Designing a minibinder for an actinomycete single-strand binding protein

The target, a single-strand binding protein family protein from Actinomycetes: MAENRAEPLWGYIASEPDIKTTRNGKARFFAFAGEPQYRDEPEGSRTRVGTEYRPMVAYGQVAEAAAAKFARGDNFVAIGYTRPYSHKKDGKDVSGEEFVALGIGHDALRTNYEVDRSPRPPRDASGEAPTAAAKRNRETPPEFTAARTPTSATRTLAL

The starting binder: NEEEEEYEGEEGYSEEREEAYRLISEILKLMGIPEIDKILSEKETNELLKLLAELRFSDDPEEKKEAKKELKKYLKMFKKILAQ

Co-folded model of the target and the binder:
Amino acid sequence: MAENRAEPLWGYIASEPDIKTTRNGKARFFAFAGEPQYRDEPEGSRTRVGTEYRPMVAYGQVAEAAAAKFARGDNFVAIGYTRPYSHKKDGKDVSGEEFVALGIGHDALRTNYEVDRSPRPPRDASGEAPTAAAKRNRETPPEFTAARTPTSATRTLAL
Amino acid sequence: NEEEEEYEGEEGYSEEREEAYRLISEILKLMGIPEIDKILSEKETNELLKLLAELRFSDDPEEKKEAKKELKKYLKMFKKILAQ
Repeated sequence: MAENRAEPLWGYIASEPDIKTTRNGKARFFAFAGEPQYRDEPEGSRTRVGTEYRPMVAYGQVAEAAAAKFARGDNFVAIGYTRPYSHKKDGKDVSGEEFVALGIGHDALRTNYEVDRSPRPPRDASGEAPTAAAKRNRETPPEFTAARTPTSATRTLAL
Repeated sequence: NEEEEEYEGEEGYSEEREEAYRLISEILKLMGIPEIDKILSEKETNELLKLLAELRFSDDPEEKKEAKKELKKYLKMFKKILAQ
């Protein structure tokens, strides 16, 4: 139980995602993540000074969600951790690092998207009942949709 | 073999895999530095990232071999650019 500190990563999907099934039957999502780097200039402008590229992987349910919802070019925010992906016999030589995403979402500042808030269907593999159904039963908080103004044309009304 | 399952996802150590990962790490680092980043076209960047993914994950040994060869050509070019 070493505590790995979760760390943020944000950027864009820089390569076509690779989606496979591991030998354990878990999904694996892989893409290179890119993060443009900038330097602030004394006169107030910003200069691009490069791009940090990182291998990014996800497994299991995170991989399935990423595969279904992300494509090359998409901007994202993620939380996870960095680990080495190559060791040379007992830790002398670490050739590189990869980011393991434990969660990933679209970057709302850079992505135009719509959120479907309908209840999520149950999982095919007869996993746990979905939390959305329980949520509907327990409470009816209009608040998360009713922040609210009618002049906003965000389709609060026309179903 | 019983330990093979532990290699899925990351694969176990071999010198060939270690060399490939080292090449991948070096290319990723170099392609992002300012002198290289500003001169790579979008097409070249996409090609590099595709080759890196092929070297790491392709199921086809010939694809991996070709990707490694092309990546080494890019590495030579990057080093020449940086040597001024």

All structures and outcomes here come from computation, and none has been measured in an experiment.

Q: The first candidate mutates the binder with L28A and P34A. L28 rests against target F32, Y53 and P55, and P34 against target V49. True or false: predicted binding changes very little from the starting baseline.

A: False; it deteriorates sharply, and no reliable complex emerges. Alanine probably leaves too little nonpolar surface to cover these target residues, though either mutation could be responsible.

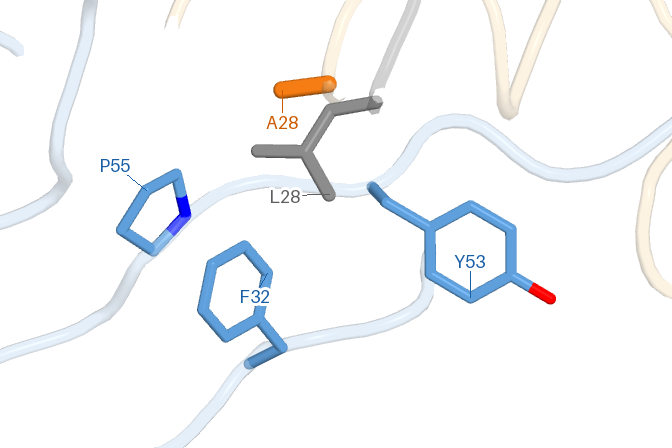
Binder mutation L28A beside target F32, Y53 and P55, with the old side chain gray, the new one orange and target residues blue. In every panel, a dashed line is a polar contact in that particular model; a bond that most other predictions lack is treated as absent in the text.

Q: Binder L49, in helix 4, touches target A14, F32 and Y53, while loop residue S58 has no regular partner. Do L49F and S58Y help or harm predicted binding?

A: They help, and this candidate becomes the baseline. F49 keeps leucine's partners and adds target S15, while Y58 hydrogen-bonds to target D18 and lies against K20. A larger ring plausibly fills the aromatic patch better. The gain comes even though binder D37 releases target R48, G50 and T51.

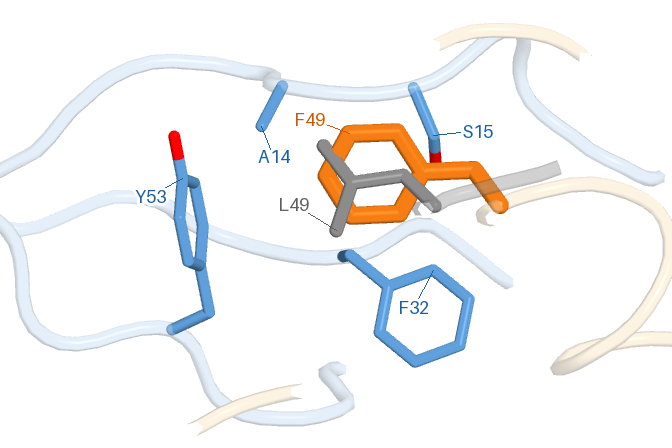
L49F with target A14, S15, F32 and Y53.

Q: Binder Y7 hydrogen-bonds to target R83, E8 touches target T22, E18 meets target H87 and K88, and E42 forms a salt bridge with target R72. With Y7F, E8K, E18F and E42D, is binding predicted to be weaker than the baseline's?

A: No, it is about the same, so the baseline stays. The binder shifts, F7 finds target Y85 and F18 finds target V94, while K8 and D42 lack lasting contacts. New nonpolar packing may offset the lost polar bonds.

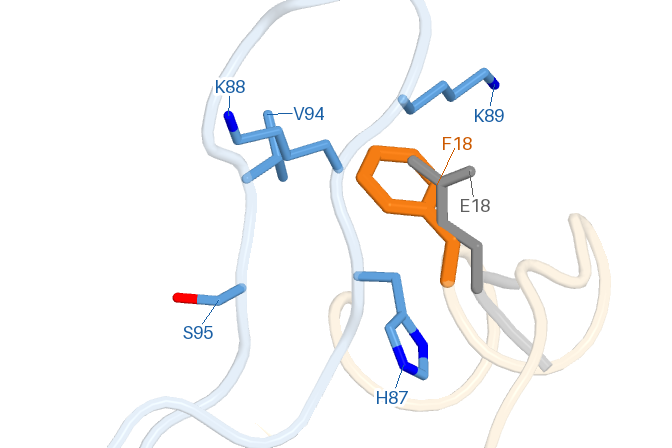
E18F with target H87, K88, K89, V94 and S95.

Q: Binder Y21, in helix 2, leans on target Y85, and Y58 engages target D18 and K20. True or false: Y21L with Y58D barely alters predicted binding.

A: False; it improves, and both mutations are kept. L21 touches target Y85 and S86, and binder E18 and R22 now hydrogen-bond to the backbone of target H87. The smaller leucine may let the helix settle against this loop. D58 has no stable partner, so Y58's contacts appear dispensable.

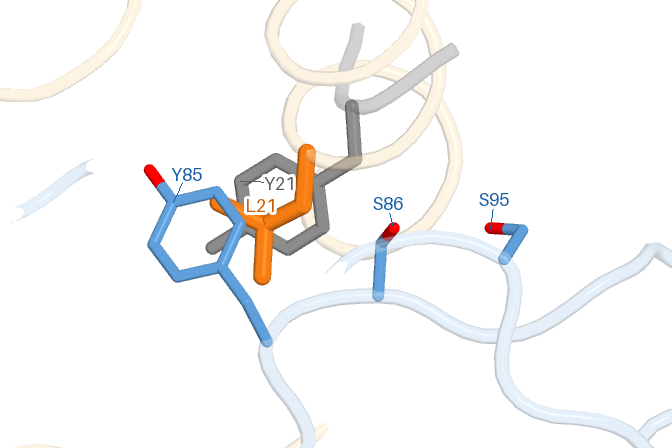
Y21L with target Y85, S86 and S95.

Q: Binder M31 covers target Y53, and F57 lies against target R28 and F30. Tell me plainly: do M31E and F57A help or harm modelled binding?

A: They harm it greatly, leaving no trustworthy pose. A charge beside one target ring and lost cover over another could each be costly.

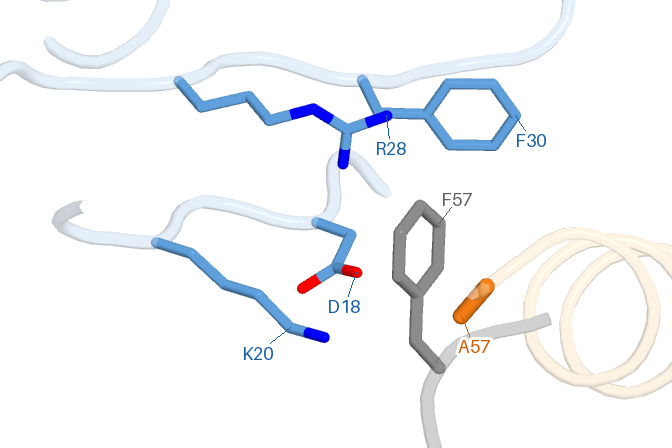
F57A with target D18, K20, R28 and F30.

Q: Binder E42 now has no consistent partner, and F49 sits on target A14, S15, F32 and Y53. Is the E42Y, F49N candidate predicted to bind less well than the baseline?

A: Yes, far less well. Y42 reaches target R72. N49 hydrogen-bonds to target S15 and the backbone of E16 and F32, but leaves A14 and Y53. Polar bonds seem a poor replacement for the ring, though Y42 may share the blame.

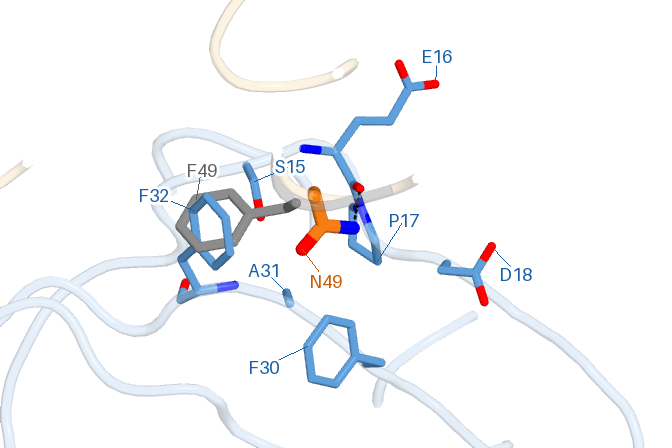
F49N with target S15, E16, F30 and F32, the old binder overlaid on the new pose.

Q: Binder E6 touches target K26, while E42 is unpartnered. True or false: E6R and E42F have little effect on predicted binding.

A: False; it deteriorates greatly. R6 holds no contact, F42 rests on target R72, and the binder shifts. Both aromatic residues tried at 42 accompany large losses, which suggests that bulk there disturbs the fit, but neither is tested alone.

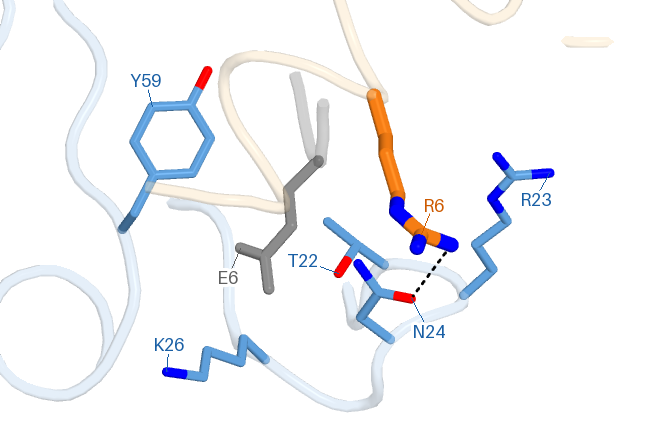
E6R with target T22, R23, N24, K26 and Y59.

Q: Binder E3 hydrogen-bonds to target Y81, and A53 only grazes target F32. Do E3D and A53L help or harm predicted binding?

A: Neither, really, and they are not kept. D3 loses the bond, while L53 reaches target D18 and F30. There seems to be room for leucine at 53, with no net benefit in this pairing.

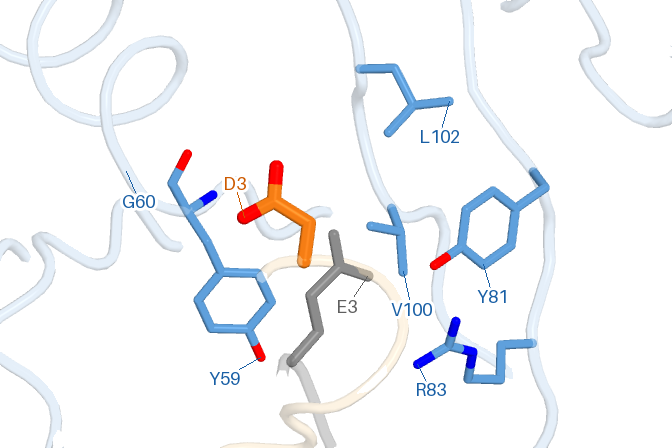
E3D with target Y59, Y81 and R83.

Q: Binder G9 and E42 have no regular partners, N46 hydrogen-bonds to target R72, and F49 covers the patch around target F32. Do G9P, E42Q, N46D and F49L weaken predicted binding?

A: Yes. P9 just brushes target R23, Q42 stays free, and D46 barely reaches target A14 and R72. L49 keeps all of phenylalanine's partners, so the lost hydrogen bond at 46 or a looser fit at 49 may matter.

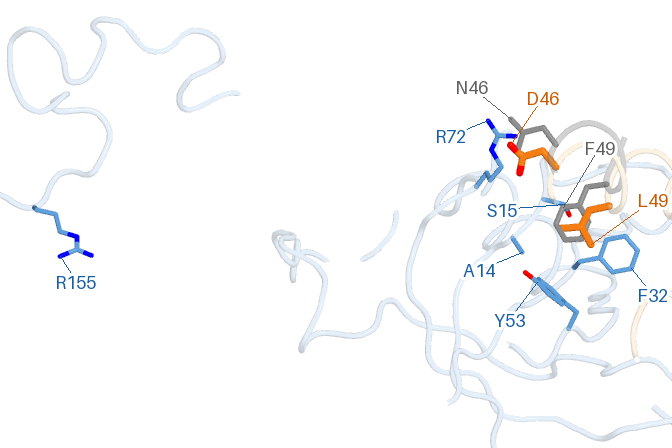
F49L and N46D with target A14, S15, F32, Y53 and R72.

Q: Binder E2 skims target K26, E3 bonds to target Y81, E4 is free, and L21 touches target Y85 and S86. True or false: E2Q, E3Q, E4F and L21F leave predicted binding much as it is.

A: True, so the baseline stands. Q2 is free, Q3 grazes target V100 and L102, and F4 meets target R83. F21 keeps leucine's partners, suggesting that either nonpolar side chain can serve.

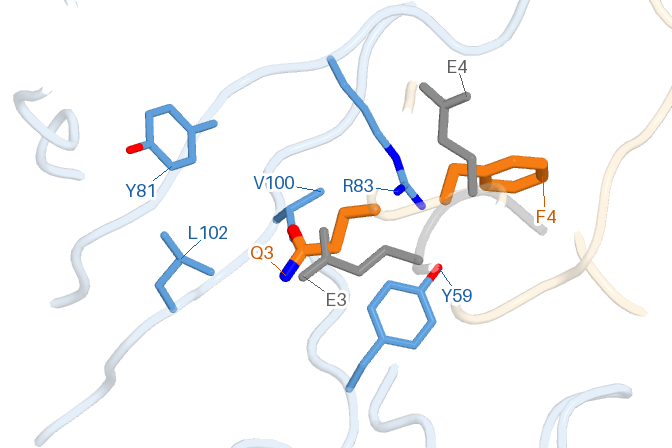
E3Q and E4F with target Y81, R83, V100 and L102.

Q: Binder E2 lies near target K26, N46 bonds to target R72, F49 spans target A14, S15, F32 and Y53, and A53 grazes target F32. Do E2Q, N46S, F49V and A53Q help or harm modelled binding?

A: They harm it badly. Q2 is unpartnered, S46 retains the bond, and Q53 adds hydrogen bonds to target S15 and E16 while touching F30 and F32. V49, however, reaches only target S15. Valine is probably too short for this patch.

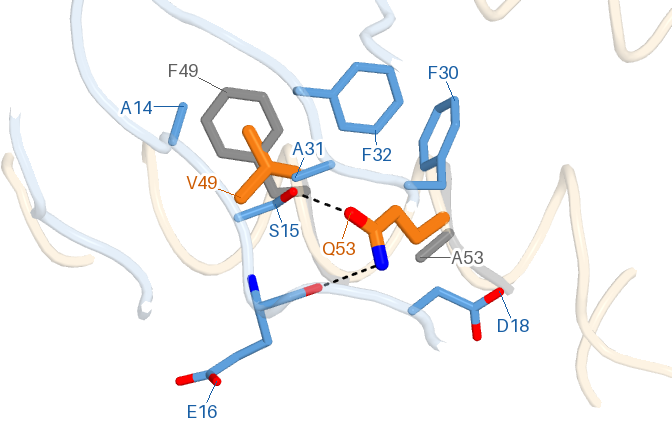
F49V and A53Q with target A14, S15, E16, F30 and F32.

Q: Binder G32 makes a backbone-to-backbone hydrogen bond with target T51, and F49 covers target F32 and its neighbours. Is the G32N, F49V candidate expected to bind less well?

A: Yes, much less well. N32 bonds to the backbone of target E52 instead, and V49 keeps target A14, S15 and Y53 but misses F32. A side chain at 32 may obstruct the close backbone approach, although V49 alone might explain the loss.

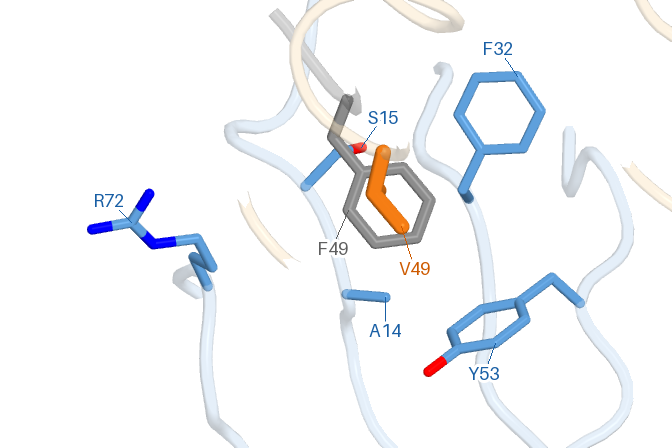
F49V with target A14, S15, F32, Y53 and R72.

Q: Binder E6 touches target K26, and loop residue G9 has no partner. True or false: E6I and G9L hardly change predicted binding.

A: False; it deteriorates. I6 barely meets target R83 and L9 barely meets target R23, while binder I24 leaves target Y85. The new nonpolar groups find little to cover, and the loop may need glycine's flexibility.

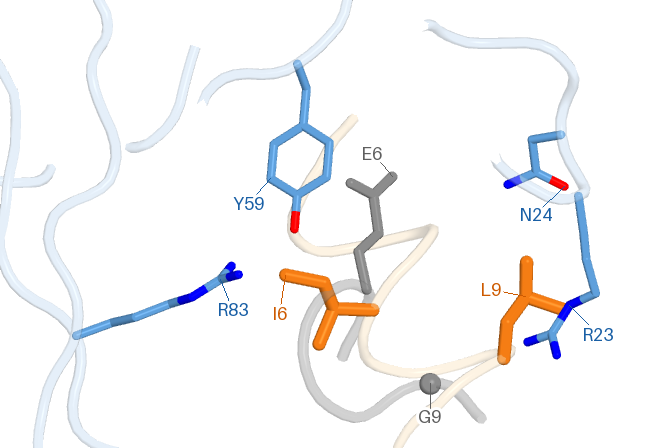
E6I and G9L with target R23, N24, Y59 and R83, the old binder overlaid on the new pose.

Q: Binder Y7 touches target Y59, R22 lies along target H87, K88 and K89 with a bond to the H87 backbone, E42 is free, and N46 bonds to target R72. Do Y7F, R22K, E42Q and N46D help or harm predicted binding?

A: They harm it, even though D46 forms a salt bridge with target R72. F7 only skims target R83, K22 only skims target D93, and Q42 remains free. A looser hold on the target's H87 loop may contribute.

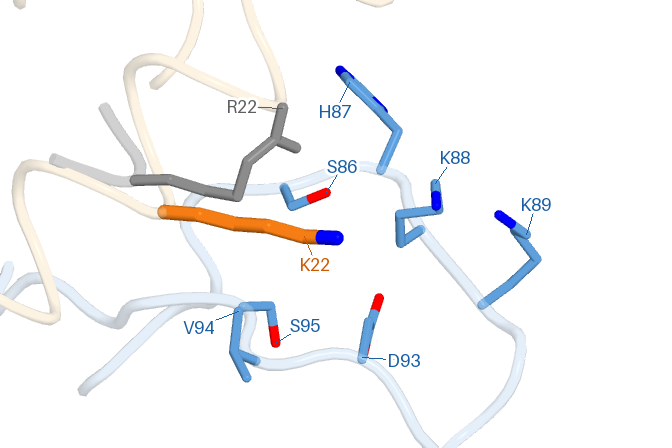
R22K with target H87, K88, K89 and D93.

Q: Binder G9 is unpartnered, and L21 rests on target Y85 and S86. With G9Q and L21Q, is binding predicted to be weaker?

A: Yes. Q9 finds nothing, while Q21 touches target Y85 and bonds to its backbone but leaves S86. A polar amide may suit this surface less than leucine does, though every replacement of G9 also accompanies a loss.

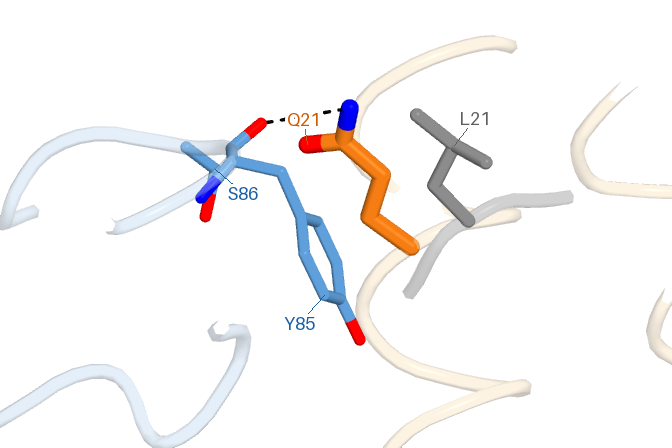
L21Q with target Y85 and S86.

Q: Binder E6 touches target K26, Y7 touches target Y59, S25 hydrogen-bonds to target S86, and L52 rests on target F32. True or false: E6K, Y7F, S25P and L52M make little difference to predicted binding.

A: False; it improves, giving a new baseline. K6 and F7 have no lasting contacts, P25 brushes target Y85, V94 and G96, and M52 stays on target F32. The binder shifts, bringing its A53 onto target F30 and its E18 onto target S86. Proline or the flexible methionine may allow a better seating, but the contacts do not clearly explain the gain.

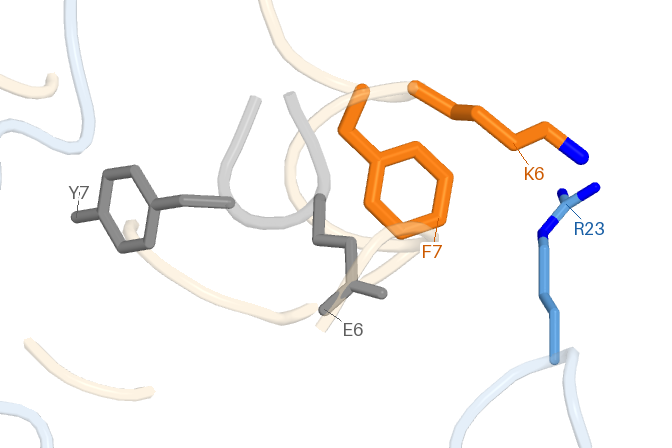
Y7F and E6K with target R23, the old binder overlaid on the new pose.

Q: Binder E3 and E4 are free, and R22 grazes target V94. Binder R56 lies on target Y85 and forms a salt bridge with E98, close to the like-charged R83. Do E3Q, E4D, R22E and R56K help or harm predicted binding?

A: They harm it. Q3 skims target R83, D4 is free, and E22 touches target V94. K56 keeps the salt bridge but trades target Y85 for F30, and binder E18 loses its bond to target H87. Arginine's flat end may suit the tyrosine better than lysine does.

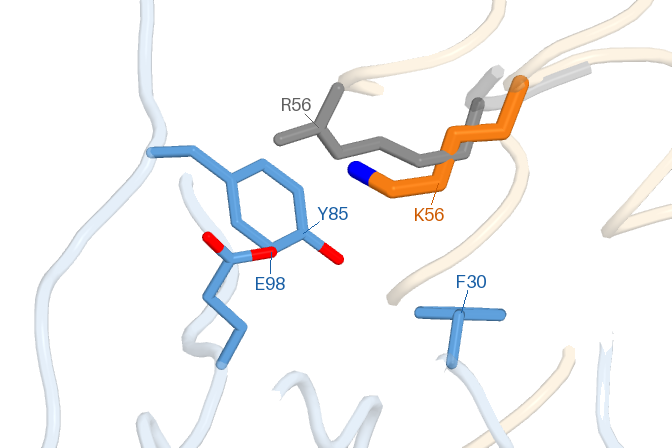
R56K with target F30, Y85 and E98.

Q: Binder F7 has no regular partner, and F57 lies against target R28 and F30. Is the F7E, F57L candidate predicted to bind less well?

A: No, about as well, and the baseline stays. E7 is also free, while L57 keeps target R28 and F30 and adds D18. Nonpolar bulk at 57 seems to matter more than a ring.

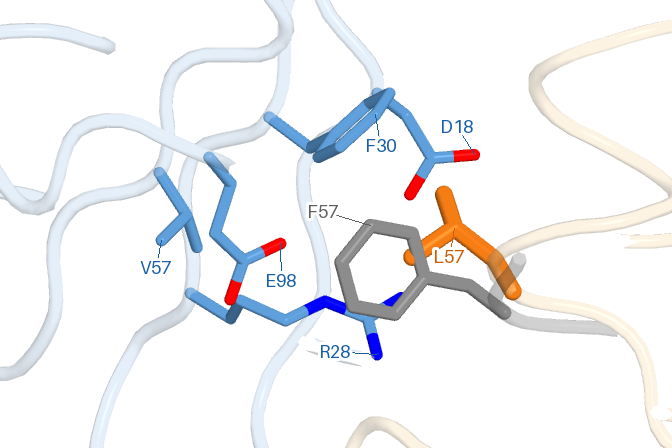
F57L with target D18, R28 and F30.

The best design carries E6K, Y7F, Y21L, S25P, L49F, L52M and S58D. Its interface is modelled with confidence, and it is predicted to bind far better than the starting binder.

Its sequence: NEEEEKFEGEEGYSEEREEALRLIPEILKLMGIPEIDKILSEKETNELFKLMAELRFDDDPEEKKEAKKELKKYLKMFKKILAQ

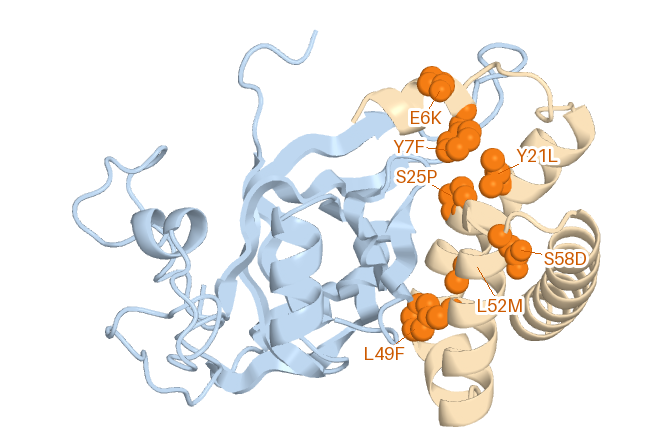
The whole final complex, with the target pale blue, the binder pale orange and side chains that differ from the start as orange spheres.

The predictions favor nonpolar cover over the target's strand residues F30, F32 and Y53, supplied by binder L28, M31, F49, M52 and a leucine or phenylalanine at 57. At 49 they favor phenylalanine. Beside target Y85 they favor leucine or phenylalanine at binder 21, supported by I24, and arginine at 56, which also pairs with target E98. At the edges, the best design keeps binder G32 bonded to target T51, P34 against V49 and G50, N46 bonded to R72, and E18 bonded to the H87 backbone.

Since mutations always come in groups, the cautions are inferences. The predictions weigh against small or polar replacements in the nonpolar patch, aromatic residues at binder 42, and replacing binder G9 or G32. Extra hydrogen bonds and salt bridges do not appear to make up for lost packing.